User: The target is a response regulatory domain-containing protein from unclassified Candidatus Omnitrophota.

Target sequence: MAKILLVDDDVEFGIAFSKILKSEGHKPAVALNTAEGLKTLGKEKFDIIFADLSMPGENGLVLLEKSKKGFPDIPVVMITAFGDWDVYAKAIEKGAVKFVNKPVKKEEIVQIIKDVLAP

Starting nanobody, numbered sequentially: QVQLQESGGGLVQAGGSLRLSCAASGHTSSIFLVGWFRQAPGKEREFVGAIEWSRGKTSYADSVKDRFTISRDNAKNTVYLEMNNLKPEDTAVYYCAALASTDGSGNFHSYSPYWGQGTQVTVSS

Modelled complex:
């Protein structure tokens, strides 16, 4: 059982993601933007963060940077629809542990969580 | 898994040239991108440039554009950084990093960064 934060502005993706995590015995929380995500991180403890890179406004890179500064032990997985190297390079620089492209399959989410939380 | 080993660093005079190598081993078929980064003393690590593994498309930071060239030797699974007209501000530890699929199958839905240990480049004035 892991406590998992998703930060993604896509409400339908958040619902689907949460349903998958619950079916696998995990505890999801969803934030629709970076500000909400950071506020949630301040109120609850999490084992892993999934963050969408392409959110408008304060994007997932801002979340990654601030979460690493305030909560350096929580691994951050980036979710993206884009393959441009500039985006990956910045996330790598700021300490993202893994990247996954949308659409994301249930089996892929399960495997990512296992891999990231493995001792 | 992917392992990376940089080589080719050293001391060079300003205006000179140097070629770095990044040799990849392990599950090299899973590599999507290889990038070069550098970190000068007291500064944060910064992006230098990158090459897409299959397409060969390159991208460069503005500070090194027109002076640095990235290429790949498919037969050797090696990426090169050719640095020309070197300046003292290019002095740094240079790292290569590969973004590679975590399942090893070549299905590139999820990726992890793999880092080399770095090679020192020193440009004297």

Reply: All structures and binding effects here are predictions, not measurements.

User: What does L33R in CDR1 do to the interaction?

Reply: It is predicted to loosen it. The binder's Leu33 rests against target Trp85 and Tyr88, and with arginine no reliable pose emerges. A charge probably suits this aromatic patch poorly. The starting design remains the reference.

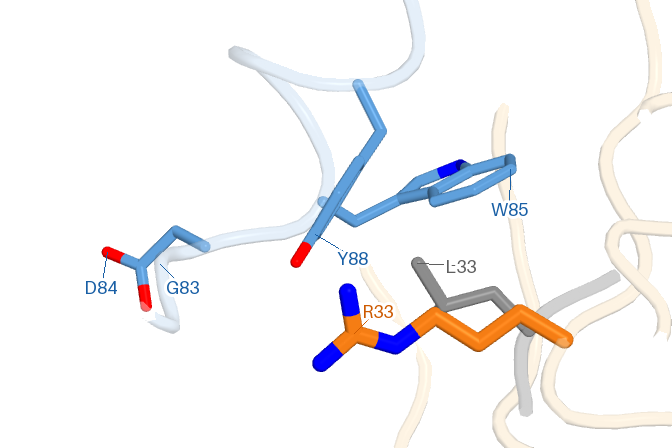
L33R near target Trp85 and Tyr88, with the old side chain gray, the new one orange and target residues blue. Throughout, dashed lines are the polar contacts of just the one model drawn; the description keeps to bonds found in a majority of the models.

User: How does L33P/V34E/L99D/H109Y affect binding?

Reply: It severely impairs predicted binding, leaving no dependable pose. In CDR3, Leu99 sits against target Tyr88, Ile92 and Phe99, where aspartate would likely be costly to bury. The variant also replaces Leu33 and His109, which hydrogen-bonds to target Glu108, so the blame cannot be assigned.

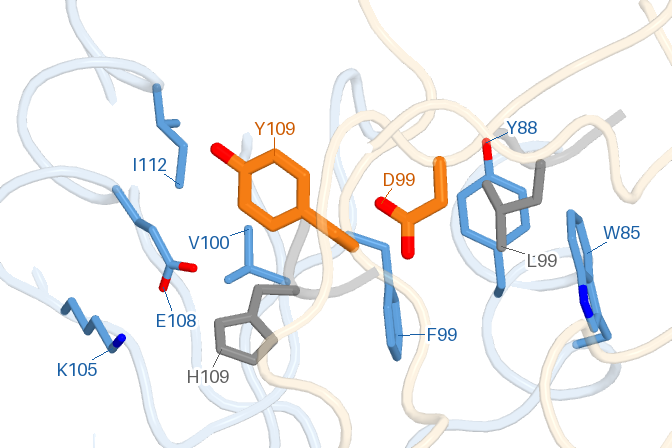
H109Y and L99D with target Tyr88, Phe99 and Glu108.

User: Does G35E/L99W bind better or worse than the reference?

Reply: Much worse, by prediction, and its placement is uncertain. Tryptophan may be too large for Leu99's site. Gly35 has no stable target contact, but glutamate there could crowd the nanobody's own fold.

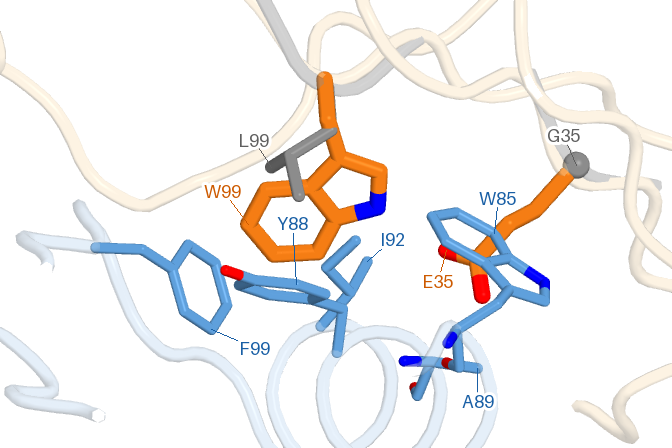
L99W and G35E laid onto the earlier design's pose, with target Trp85, Tyr88, Ile92 and Phe99.

User: Verdict on Y111F/S112Q in CDR3?

Reply: Beneficial in the model, and it becomes the reference. Phe111 keeps tyrosine's packing and backbone hydrogen bonding with target Phe99, and adds contact with target Tyr88. Gln112 retains serine's hydrogen bond to target Lys98 and, being longer, also lies against it. Either could explain the gain, which comes despite lost packing at binder Phe32 and Ser110.

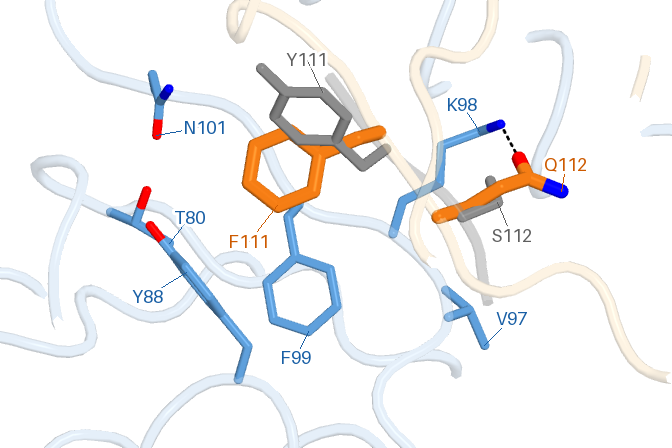
Y111F and S112Q with target Tyr88, Lys98 and Phe99.

User: Is S59N/P113F favourable or unfavourable?

Reply: Strongly unfavourable, as computed, with no settled pose. Ser59 in CDR2 touches target Trp85, and Pro113 in CDR3 meets target Ile92. Phenylalanine may overfill proline's space or alter the loop's shape, though asparagine could contribute too.

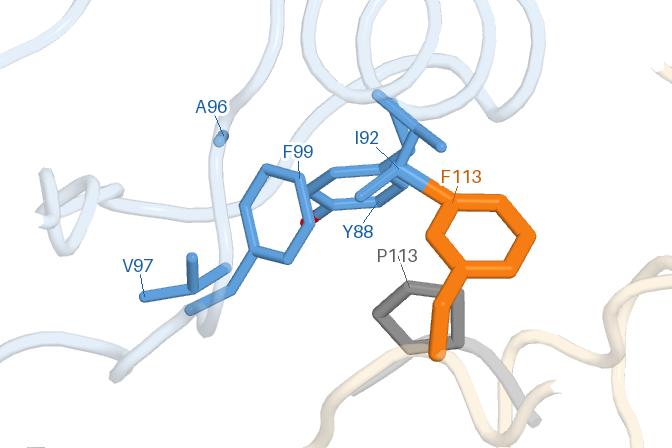
P113F with target Tyr88, Ile92 and Val97.

User: Is L99I/F111G predicted to improve on the reference?

Reply: No, it is a large step backward and cannot be placed reliably. Both original side chains contact target Tyr88 and Phe99. Glycine removes a ring and makes the backbone more flexible, while isoleucine branches closer to the backbone than leucine. Together they plausibly disrupt this hydrophobic cluster.

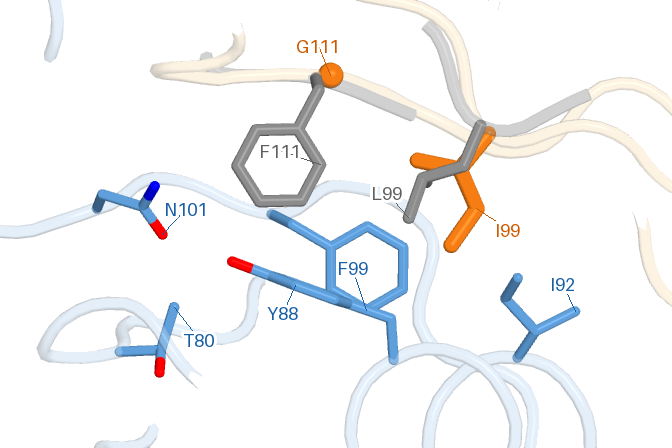
L99I and F111G with target Tyr88, Ile92 and Phe99.

User: What does F108S/S110T/F111L/Q112I do to the interaction?

Reply: It loosens the modelled interaction. Ser108 loses phenylalanine's contact with target Phe82 and backbone hydrogen bond to target Asn101. Leu111 keeps its backbone bonding but stops packing against target Phe99, and Ile112 touches target Lys98 without a hydrogen bond. These losses seem to outweigh the gains, including Thr110's contact with target Ile112.

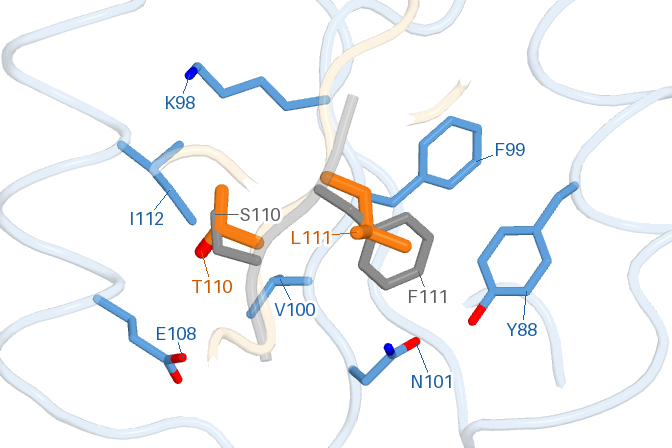
F111L and S110T with target Tyr88, Phe99, Val100 and Ile112.

User: How does F108M/P113F affect binding?

Reply: Predicted binding falls sharply, and the pose is unresolved. Methionine replaces the ring that meets target Phe82. Both variants containing P113F fare badly, suggesting little room beside target Ile92, although neither isolates that substitution.

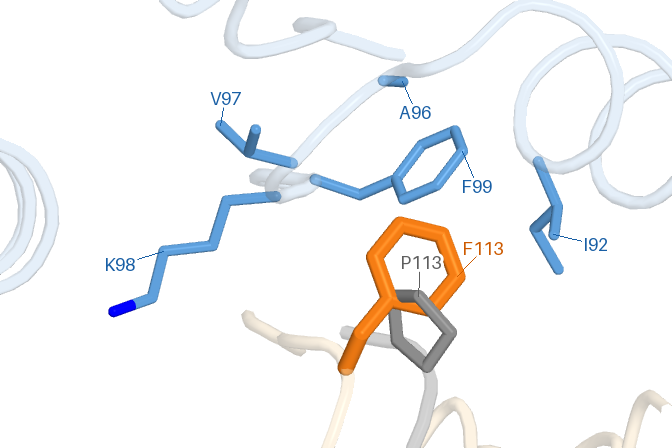
P113F with target Ile92, Val97 and Phe99.

User: Is L99S/F108W better or worse than the reference?

Reply: It is expected to bind far worse, with no trustworthy pose. Small, polar serine probably cannot fill leucine's place among target Tyr88, Ile92 and Phe99. The larger ring at binder position 108 may add to the problem.

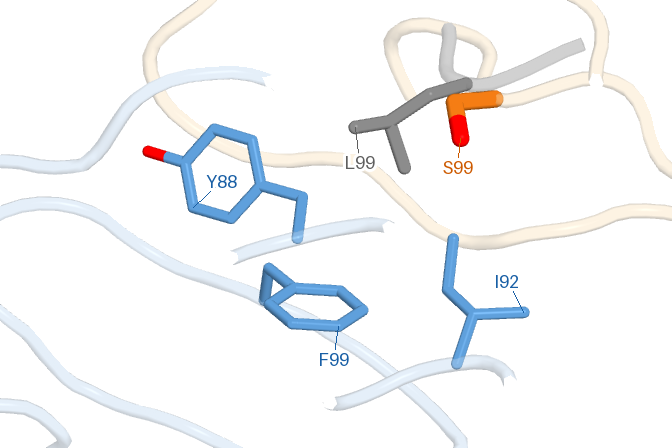
L99S with target Tyr88, Ile92 and Phe99.

User: Verdict on L99Y/Q112Y?

Reply: Highly detrimental in the prediction, again without a clear pose. Tyrosine may crowd Leu99's site, and the other substitution removes the glutamine that bonds to target Lys98. The pattern suggests a close fit for leucine, though it is always changed alongside something else.

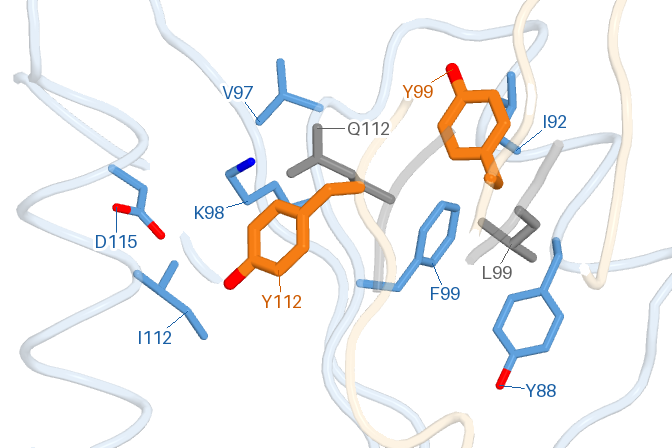
L99Y and Q112Y with target Tyr88, Ile92, Lys98 and Phe99.

User: Is S59W/G104S favourable or unfavourable?

Reply: Favourable, as modelled, making it the new reference. Ser59 touches only target Trp85, whereas tryptophan's broad ring also covers target Asp86. Binder His109 gains contact with target Val100 too. Position 104 in CDR3 has no lasting contact before or after, so Trp59 is the likelier contributor, though it is not tested alone.

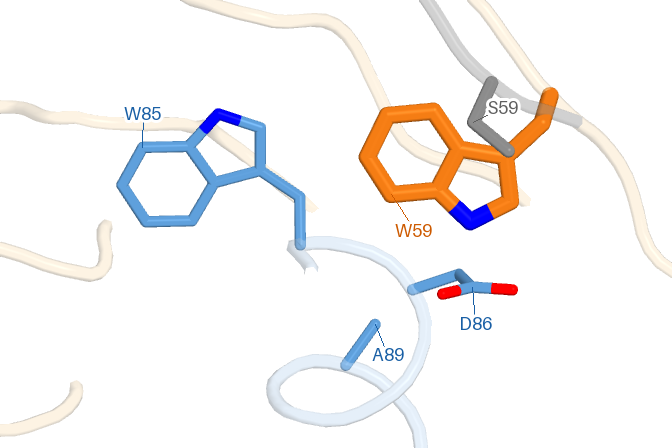
S59W with target Trp85, Asp86 and Ala89.

User: Is L33G/P113A a predicted improvement?

Reply: No, a step backward. Ala113 keeps the contact with target Ile92 and gains packing and a backbone hydrogen bond with target Val97, plausibly because alanine has the backbone NH that proline lacks. But Gly33 only grazes target Trp85, which leucine packs against, and binder Trp59 loses target Asp86. Poorer coverage of this helix may outweigh the new bond.

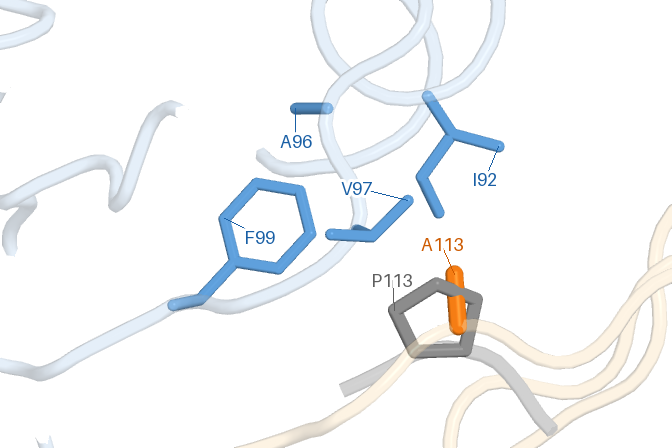
P113A with target Ile92, Ala96, Val97 and Phe99.

User: What does F32V/L33F/S105Y/H109N do to the interaction?

Reply: It tightens the computed interaction, and this variant becomes the reference. Leu33 reaches only target Trp85 in the preceding design, while Phe33 spans target Trp85, Tyr88, Ala89 and Ile92. The smaller Val32 still touches Trp85. Asn109 gives up histidine's contact with target Val100 but preserves the hydrogen bonds to target Asn101 and Glu108, and Tyr105 makes no stable contact.

The broader hydrophobic coverage is a plausible cause, though no substitution is isolated. The gain comes even as binder Phe108 loses contacts and binder Asp103 approaches the like-charged target Glu108.

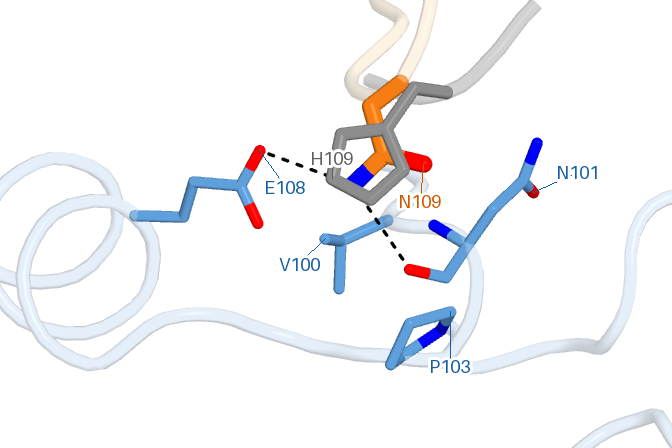
H109N with target Val100, Asn101 and Glu108.

User: How does F111Y affect binding?

Reply: It leaves predicted binding about the same, so the reference keeps Phe111. Either ring contacts target Trp85 and Phe99, with the same backbone bonding to Phe99. Contacts around target Glu108 shift, but the added hydroxyl appears to matter little.

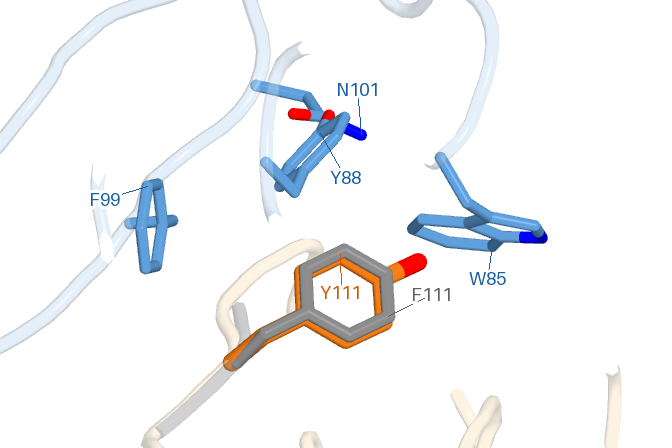
F111Y with target Trp85, Tyr88 and Phe99.

User: Does S110T bind better or worse than the reference?

Reply: Better, by prediction, and it is carried forward. Ser110 only brushes the target, whereas threonine nestles against target Val100 and Glu108. Its extra methyl group probably fills a small gap. The earlier variant containing S110T fares worse, but has three other substitutions that could mask a benefit.

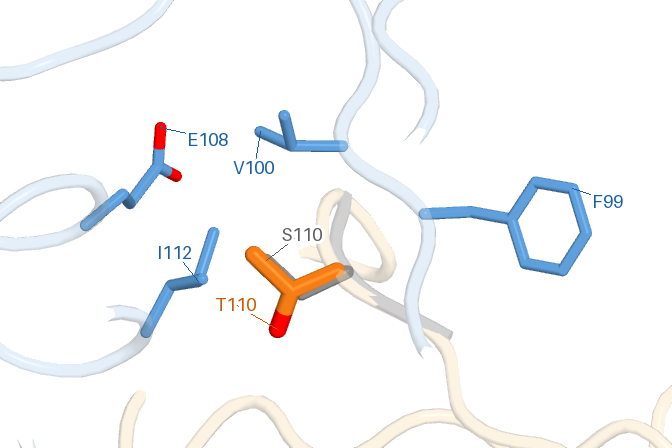
S110T with target Phe99, Val100, Glu108 and Ile112.

User: Verdict on E52R/F108S?

Reply: Very detrimental in the model. Arg52 in CDR2 still touches target Trp85, as glutamate does, and Ser108 gives up only a faint contact with target Asn101. Elsewhere, binder Glu44 loses its salt bridge to target Lys69, Asn109 its hydrogen bond to target Glu108, and Thr110 its packing on target Val100. The local contacts do not explain so large a drop, and the charge reversal cannot be separated from the lost ring.

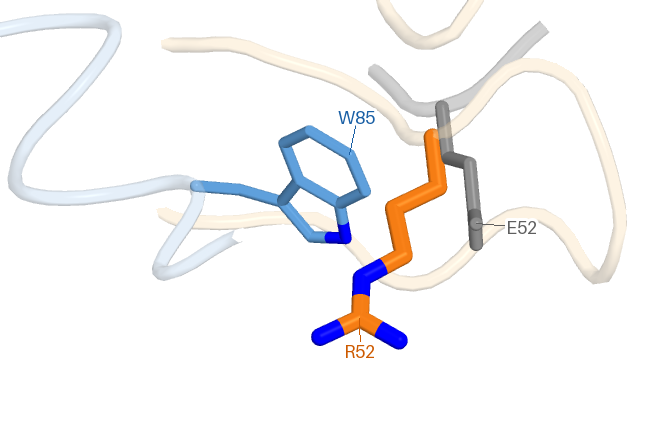
E52R beside target Trp85.

User: Which design is best overall?

Reply: The one carrying F32V/L33F/S59W/G104S/S105Y/H109N/S110T/Y111F/S112Q. It is predicted to bind far better than the start, with a confidently modelled interface.

Final sequence: QVQLQESGGGLVQAGGSLRLSCAASGHTSSIVFVGWFRQAPGKEREFVGAIEWSRGKTWYADSVKDRFTISRDNAKNTVYLEMNNLKPEDTAVYYCAALASTDSYGNFNTFQPYWGQGTQVTVSS

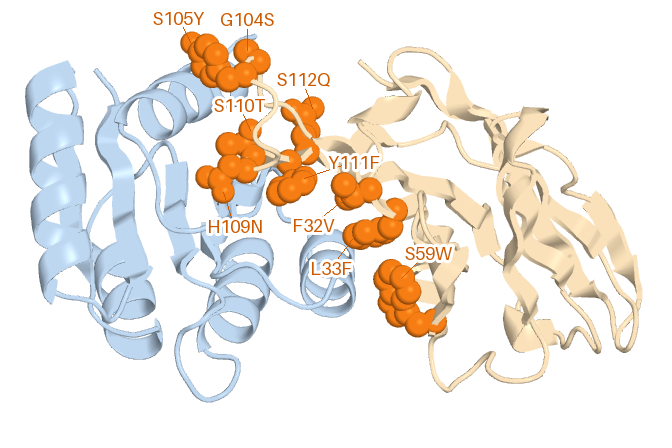
The final complex, with the target pale blue, the binder pale orange and side chains differing from the start as orange spheres.

User: What does this target want from a binder?

Reply: The predictions favour hydrophobic coverage of the target's helical face at Trp85, Tyr88, Ala89 and Ile92. The binder supplies this with phenylalanine at 33, leucine at 99 and tryptophan at 59, which also hydrogen-bonds to target Asp86. Pro113 and framework Phe37, Phe47 and Trp115 complete the cover.

They also favour CDR3 running along the target's Lys98 to Asn101 strand, held by backbone bonds from binder positions 109 and 111. The preferred side chains are a hydrogen-bonding partner for target Glu108 at 109, threonine at 110, phenylalanine or tyrosine at 111, and glutamine at 112 facing target Lys98.

They argue against arginine at binder position 33. Less certainly, since these changes come in combinations, they disfavour replacing Leu99, shrinking 33 or 111, putting a bulky ring at 113, and pairing Arg52 with Ser108.